User: The target is a tetratricopeptide repeat protein from Caloramator quimbayensis, possibly just one domain, and the binder is an antibody Fv.

Target sequence: MSFSCFNLALKLNWKEKNKSISRDYIEERLSRLYIVLGEYDKAINLLIKYRNNKNYINNAAKSYIFRTLNLAEELKNVS

Starting Fv: VH: EVQLQESGPSLVKPSQTLSLTCSVTGDSVTRSKWSWIRKFPGNKLEYMGYIGLLGGTYYHPSLKSRISITRDTSKNQHYLQLSSVTTEDTATYYCANGDGKYWGEGTLVTVSA VL: DIVLTQSPATLSVTPGDSVSLSCRASQSLGYSLHWYQQKSHESPRLLIKYAFDRVSGIPSRFSGSGSGTDFTLSINSVETEDFGMYFCQQSFSRPRTFGGGTKLEIK

Predicted starting complex, target first:
């Protein structure tokens, strides 16, 4: 799935209030794409807000969000 | 814990190469990204570049033709070389780890004839 | 290059006052804005990473907020050891750049 498709899905999710695909899930998947591309600040930027307000997160996504965020931070610090 | 210390000459003549050493204790130079930052007179900070975990480097575009950042794993040190210096390179030079949590004390380098 | 504009250039306060320091970016950074403190004759000290994420060991009177182009460092009840320079720094785009700093001084 391309960056363009992910970014559009993110905009549509917010605009359309799509309850079947949550914003945090889309952001986590896009963050993974940024990690693969070595764009660690962009990956962190998508997810870091969830550290500020942990109750903001969909329960199903909690563990992926923090796992992906921690990985991006670790990779940034070593690359 | 992790400690960094810059060393090198405090006075360099124009057109010469500025060479600085950062000595690291409490961590391995191969386990983190290591950066050089300088502070000009007037409190202006410039991020010069870094050497990463795998030895790859990033340099500020305005310095790319003159700068080299290297490391020596056996001495646990990393190095800054800046060639063809001018008086505009007068600054306090700092080494730091990649996330900016640990900084050296800084060393003032004056470029003067 | 992304320009970071810090204001005010100097902020004179009495210990115990609460203050806010501003950093404005020439383009959106998302949350990729970090805050440093530098006291006289010391090296910079990282306070806040990613706009709001306080570094371990930094007192809770320091907090950060904002996203995009407008960021704020807040100090609730300034203590005497807080006087010095404060710099913002962005890591969103290369080259990484710093703001010009705000001097926090005793009134």
């Amino acid at each position: 799935m391309s960056f363009s498709c992910f970014n559009l899905a993110l905009k549509l999710n917010w605009k359309e209030k799509n309850k079947s695909i949550s914003r945090d899930y889309i952001e986590e998947r896009l963050s993974r794409l940024y990690i693969v591309l070595g764009e660690y600040d962009k990956a962190i930027n998508l997810l870091i807000k969830y550290r500020n307000n942990k109750n903001y997160i969909n329960n199903a996504a909690k563990s992926y969000i923090f796992r992906t965020l921690n990985l991006a931070e670790e990779l940034k610090n070593v690359s | 814990e992790v400690q960094l210390q810059e060393s090198g000459p405090s006075l360099v003549k124009p057109s010469q190469t500025l060479s600085l050493t950062c000595s690291v204790t409490g961590d391995s130079v191969t386990r983190s990204k290591w950066s050089w930052i300088r502070k000009f007179p007037g409190n202006k900070l410039e991020y010069m570049g870094y050497i990463g975990l795998l030895g790859g480097t990033y340099y500020h575009p305005s310095l790319k033709s003159r700068i080299s950042i290297t490391r020596d794993t056996s001495k646990n040190q990393h190095y800054l070389q800046l060639s063809s210096v001018t008086t505009e390179d007068t600054a306090t030079y700092y080494c730091a780890n990649g996330d900016g949590k640990y900084w050296g004390e800084g060393t003032l380098v004056t470029v003067s004839a | 290059d992304i320009v970071l504009t810090q204001s005010p250039a100097t902020l004179s306060v009495t210990p115990g006052d609460s203050v806010s320091l501003s950093c404005r970016a020439s383009q959106s950074l998302g949350y990729s804005l970090h805050w440093y403190q530098q006291k006289s004759h010391e090296s910079p000290r990282l306070l806040i990473k990613y706009a709001f994420d306080r570094v371990s060991g930094i007192p809770s009177r320091f907090s950060g907020s904002g996203s995009g182009t407008d960021f704020t460092l807040s100090i609730n009840s300034v203590e005497t050891e807080d006087f010095g320079m404060y710099f913002c720094q962005q890591s969103f785009s290369r080259p990484r750049t710093f703001g010009g700093g705000t001097k926090l001084e005793i009134k």

Where is the site?

Model: It spans a helical stretch from Asp41 to Arg51, the adjoining Asn52, and the C-terminal region from Glu73 to Ser79. All structures and outcomes here are computed predictions, with no binding measurements behind them. Antibody residues are marked heavy or light and numbered sequentially along each chain; unmarked residues are the target's. Each design is built on and compared with the incumbent, the best so far.

User: Heavy Leu53 in CDR-H2 rests against Val78, and their backbones hydrogen-bond. What does Leu53→Ala do?

Model: Predicted binding is stronger, making this the incumbent. Alanine keeps both interactions, and heavy Lys33 now reaches Val78 too. Less bulk probably lets the loops settle closer.

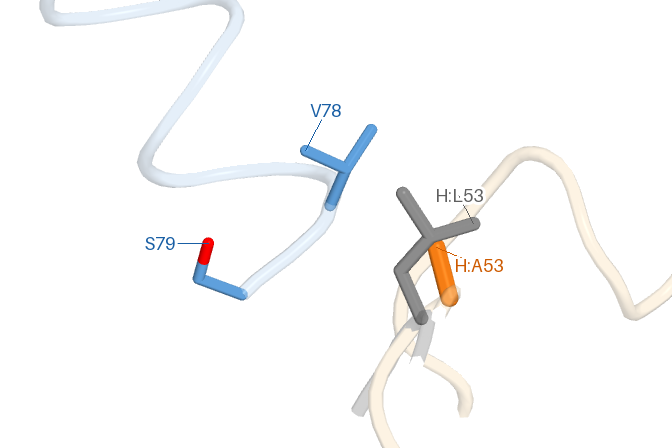
Heavy Leu53→Ala near Val78 and Ser79, with the old side chain gray, the new one orange and target residues blue. The close-ups each come from a single predicted structure, whose polar contacts are dashed; the text goes by what most predictions agree on, which may be fewer bonds.

User: Light Ser32 in CDR-L1 hydrogen-bonds to Asn45. What about Ser32→Tyr?

Model: This is expected to be a far weaker binder, so the incumbent stays. No reliable binding arrangement emerges, perhaps because a ring cannot fit where serine meets the helix.

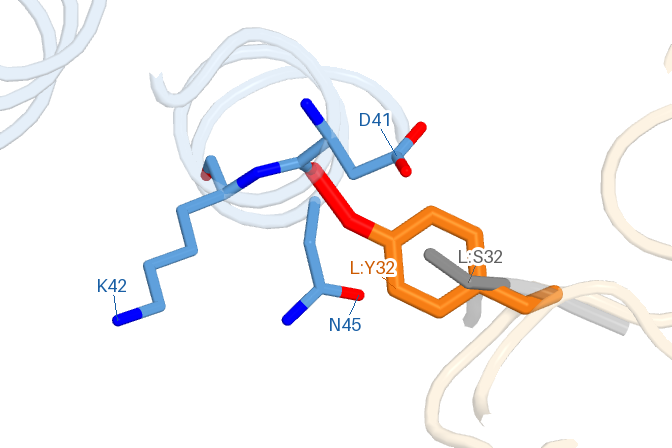
Light Ser32→Tyr with Asp41, Lys42 and Asn45.

User: Light Phe92 in CDR-L3 only grazes Asn45. And Phe92→Leu?

Model: It is predicted to stabilize the complex and is kept. Leucine brushes Asp41 and Lys42, while the light Leu29 backbone gains a hydrogen bond to Asn45 and light Tyr50 settles against Asp41. The smaller side chain may help its neighbors seat.

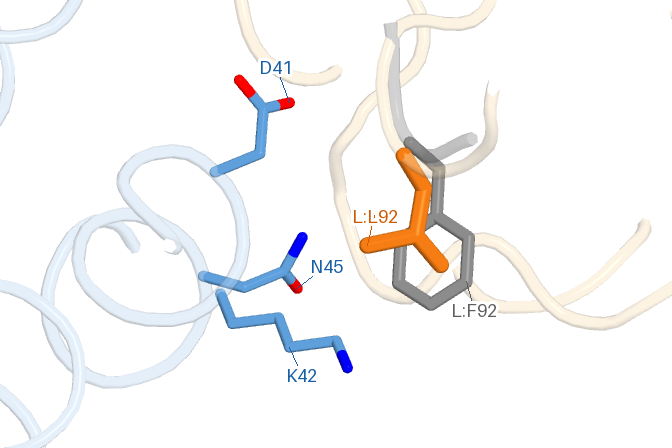
Light Phe92→Leu with Asp41, Lys42 and Asn45.

User: Light Tyr31 lies against Ile48 and Lys49, its backbone bonding to Asn45. How does Tyr31→Glu fare?

Model: Predicted binding is much weaker, and tyrosine stays. The modelled placement becomes uncertain. Glutamate could in principle pair with Lys49, but likely cannot replace a ring covering the hydrophobic Ile48.

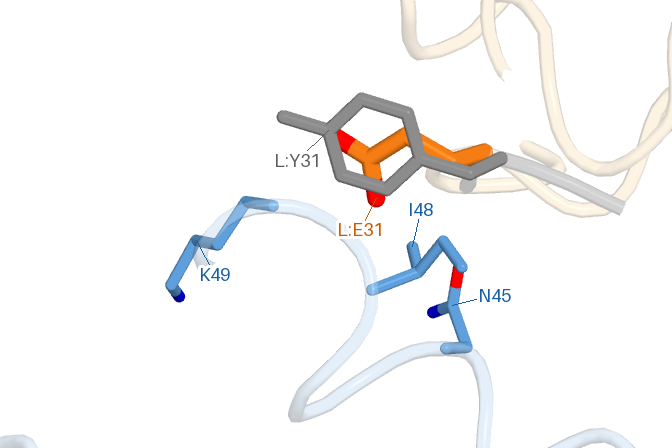
Light Tyr31→Glu with Asn45, Ile48 and Lys49.

User: Light Phe52 in CDR-L2 covers Ile48, Lys49 and Asn52, and light Ser91 hydrogen-bonds to Asp41 and Lys76. Suppose Phe52→Asn comes with Ser91→Arg?

Model: The pair is expected to reduce affinity sharply and is dropped. No dependable complex is predicted. Lost aromatic packing or a long cation crowding Lys76 could each be responsible.

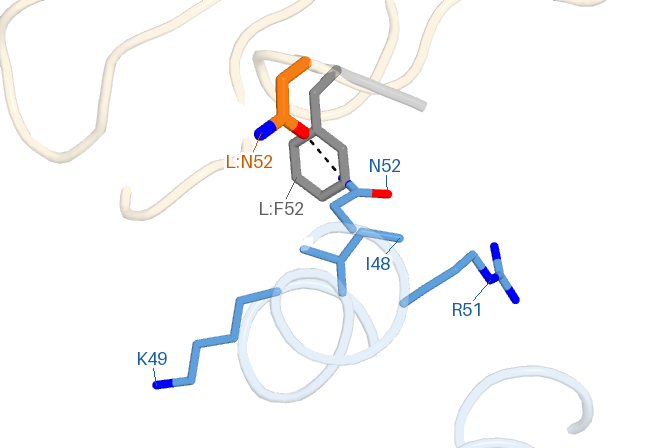
Light Phe52→Asn with Ile48, Lys49, Arg51 and Asn52.

User: Heavy Asp99 in CDR-H3 contacts Asn77, including through a backbone hydrogen bond. Light Asp53 forms a salt bridge with Arg51 but sits near Glu73. What of heavy Asp99→Ser with light Asp53→Val?

Model: Together they are expected to enhance affinity, and both carry forward. Serine only skims Asn77, valine leans on Ile48, and light Lys49 no longer lies near the like-charged Arg51. Less repulsion and more hydrophobic contact may outweigh the lost bonds, though neither substitution can be credited alone.

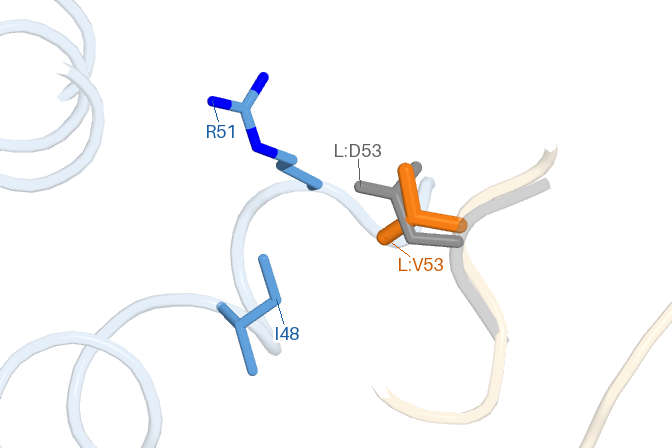
Light Asp53→Val with Ile48 and Arg51.

User: Heavy Thr30 in CDR-H1 has no lasting target contact. Does Thr30→Ser matter?

Model: Predicted binding is essentially unchanged, so the incumbent stands. Serine also stays clear of the target, which likely explains it, although light Phe52 loses its contact with Lys49.

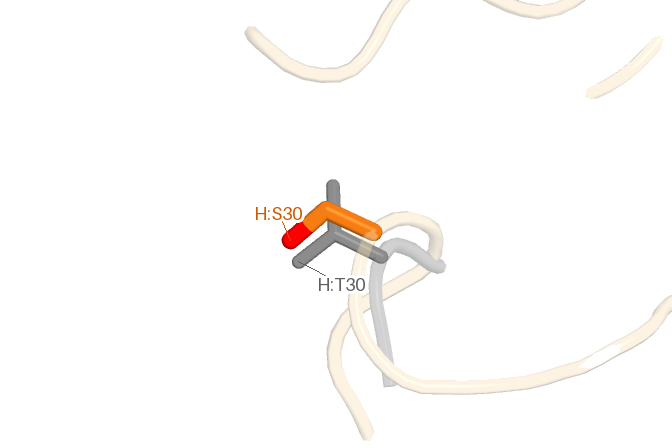
Heavy Thr30→Ser, with no target residue close enough to draw.

User: Heavy Gly52 grazes Val78, heavy Gly100 has no steady contact, and light Arg96 sits near the like-charged Lys76. What about heavy Gly52→Ser, heavy Gly100→Gln and light Arg96→Tyr together?

Model: This design is expected to be a stronger binder and becomes the incumbent. Heavy Ser52 and heavy Tyr50 now press against Ser79, while the new glutamine and tyrosine make no steady target contact. Holding the terminus and relieving repulsion near Lys76 are both plausible contributors.

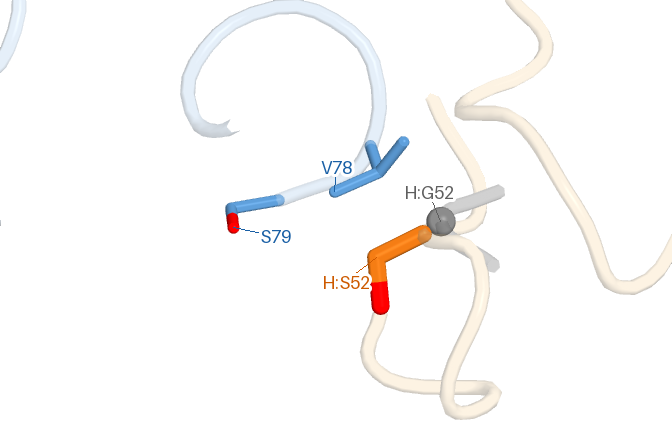
Heavy Gly52→Ser with Val78 and Ser79.

User: Heavy Ser32 bonds to the Asn77 backbone, light Leu29 brushes Asn45, and light Val53 rests on Ile48. What follows from heavy Ser32→Gln, light Leu29→Ile and light Val53→Asp?

Model: Predicted affinity hardly moves, and none is adopted. Glutamine loses the hydrogen bond, isoleucine still brushes Asn45, and aspartate restores the Arg51 salt bridge along with both like-charge pairings. Effects may cancel, but this cautions against crediting valine for the earlier gain.

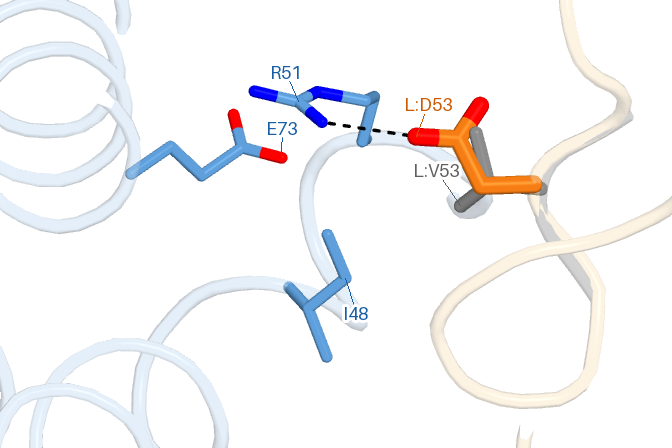
Light Val53→Asp with Ile48, Arg51 and Glu73.

User: Heavy Ala53 holds Val78, and light Val53 touches Ile48. And heavy Ala53→Leu with light Val53→Ala?

Model: They are predicted to destabilize the complex and are discarded. Leucine makes the same contacts as alanine, while light Ala53 falls short of Ile48. That loss may matter, but restoring leucine also undoes an earlier improvement.

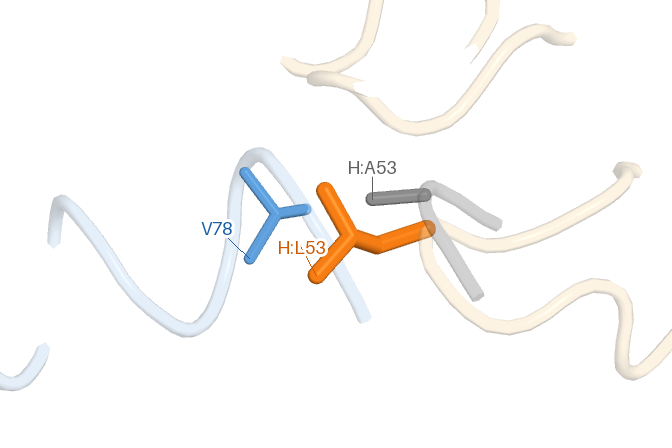
Heavy Ala53→Leu with Val78.

User: Heavy Tyr50 lies against Ser79. How about Tyr50→His?

Model: Predicted binding is about the same, so tyrosine remains. Histidine only just reaches Ser79, suggesting that this ring's contact contributes little.

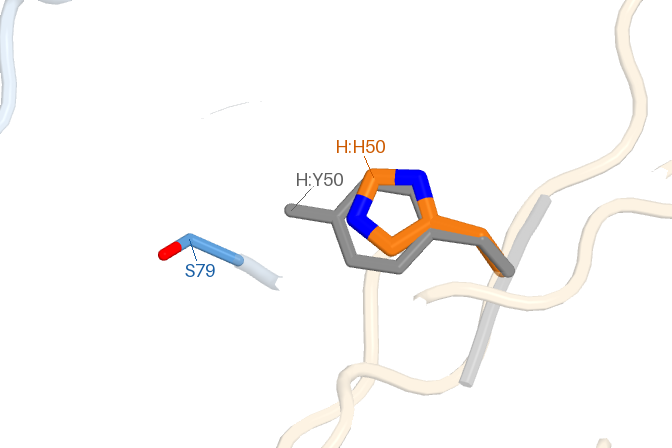
Heavy Tyr50→His with Ser79.

User: Heavy Ser99 skims Asn77, light Ser32 hydrogen-bonds to Asp41 and Asn45, and light Phe52 covers Ile48, Lys49, Arg51 and Asn52. What about heavy Ser99→Thr, light Ser32→Asn and light Phe52→Tyr?

Model: A much weaker binder is expected, and the incumbent holds. Threonine contacts Asn77 more fully, and tyrosine bonds to the Ile48 backbone but leaves Lys49 and Arg51. Asparagine loses both of serine's hydrogen bonds. Also gone are the light Lys49 salt bridge to Glu73, the light Tyr50 packing on Asp41 and the light Ser91 bond to Lys76. Crowding at light position 32 would fit the earlier tyrosine result, though it is not isolated here.

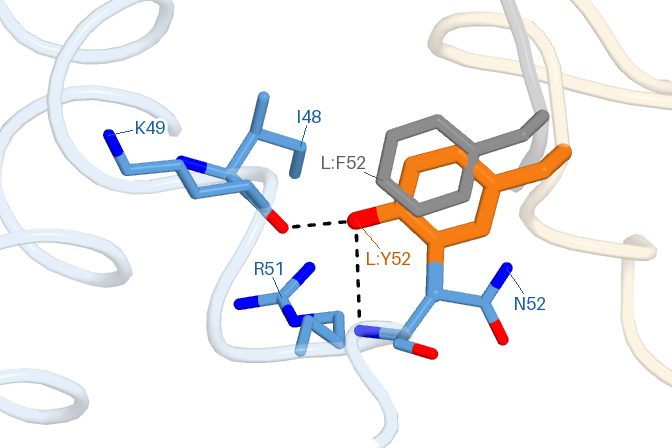
Light Phe52→Tyr with Ile48, Lys49, Arg51 and Asn52.

User: Light Leu92 brushes Asp41, Lys42 and Asn45. What does Leu92→Asp do?

Model: It is expected to reduce affinity, so leucine stays. Aspartate grazes only Asp41, probably an unwelcome neighbor for another acid, and forms no salt bridge with Lys42.

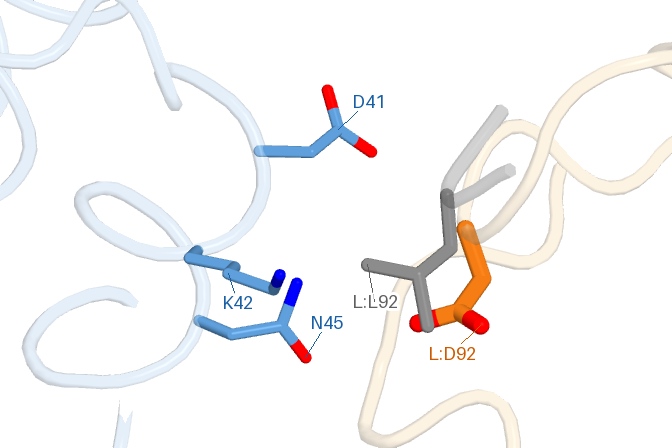
Light Leu92→Asp with Asp41, Lys42 and Asn45.

User: Heavy Ser52 sits against Ser79. And Ser52→Tyr?

Model: Predicted binding is weaker, and serine is retained. The new ring touches Ser79, but heavy Tyr50 no longer does, hinting that extra bulk shifts the terminus.

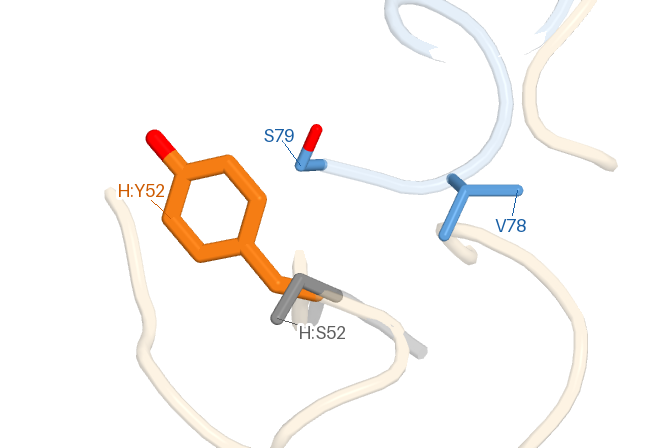
Heavy Ser52→Tyr with Val78 and Ser79.

User: Heavy Arg31 grazes Val78, heavy Ser99 skims Asn77, and light Leu92 brushes Asp41, Lys42 and Asn45. What about heavy Arg31→Val, heavy Ser99→Phe and light Leu92→Trp?

Model: The trio is predicted to destabilize the complex and is not kept. Valine still grazes Val78. Phenylalanine covers Glu73, Lys76 and Asn77, adding a backbone hydrogen bond, and tryptophan presses on all of leucine's neighbors, while light Tyr50 loses its bond to Lys76. More contact need not help: the rings may shield charged groups from water without pairing them.

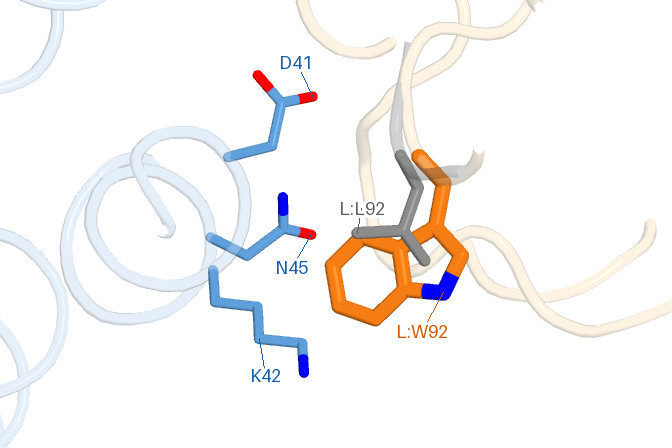
Light Leu92→Trp with Asp41, Lys42 and Asn45.

User: Light Tyr50 hydrogen-bonds to Asp41 and Lys76 and lies against Asp41, Ile44 and Ile48. What does Tyr50→Phe do?

Model: Little change in affinity is expected, leaving the incumbent in place. Phenylalanine loses the hydrogen bonds but contacts all four residues, so the ring seems to matter more than its hydroxyl.

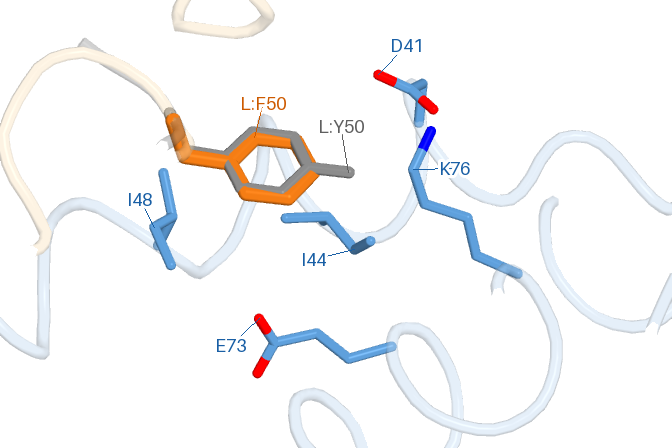
Light Tyr50→Phe with Asp41, Ile44, Ile48, Glu73 and Lys76.

User: Which design is best overall?

Model: It carries heavy Gly52→Ser, Leu53→Ala, Asp99→Ser and Gly100→Gln, plus light Asp53→Val, Phe92→Leu and Arg96→Tyr. Its predicted binding is far stronger than the starting Fv's, with a confidently modelled interface.

Its sequence: VH: EVQLQESGPSLVKPSQTLSLTCSVTGDSVTRSKWSWIRKFPGNKLEYMGYISALGGTYYHPSLKSRISITRDTSKNQHYLQLSSVTTEDTATYYCANGSQKYWGEGTLVTVSA VL: DIVLTQSPATLSVTPGDSVSLSCRASQSLGYSLHWYQQKSHESPRLLIKYAFVRVSGIPSRFSGSGSGTDFTLSINSVETEDFGMYFCQQSLSRPYTFGGGTKLEIK

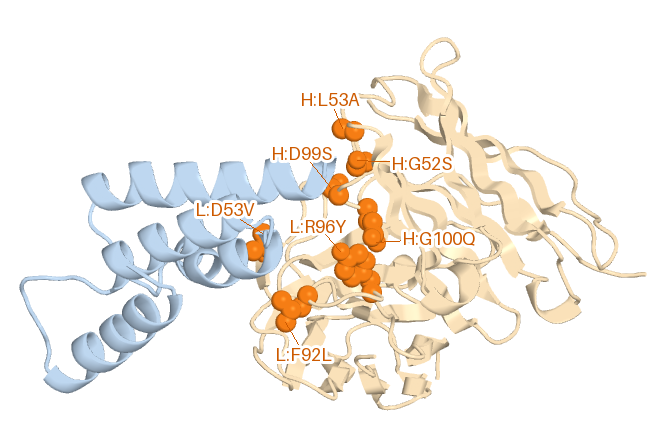
The whole final complex, with the target pale blue, the binder pale orange and side chains differing from the start as orange spheres.

User: What does this target want from a binder?

Model: The predictions favor aromatic rings at light positions 31, 50 and 52 around Ile48, and small serines at light 32 and 91 hydrogen-bonding to Asp41, Asn45 and Lys76. Light Lys49 pairs with Glu73, and light 92 does best with a moderate hydrophobe such as leucine. Heavy Lys33 and Ala53 hold the backbone from Lys76 to Val78, with small side chains preferred at heavy 52 and 53.

They disfavor acids at light 31 and 92, bulk at light 32 or heavy 52 and, less certainly, positive charge near Lys76 or a large ring at heavy 99.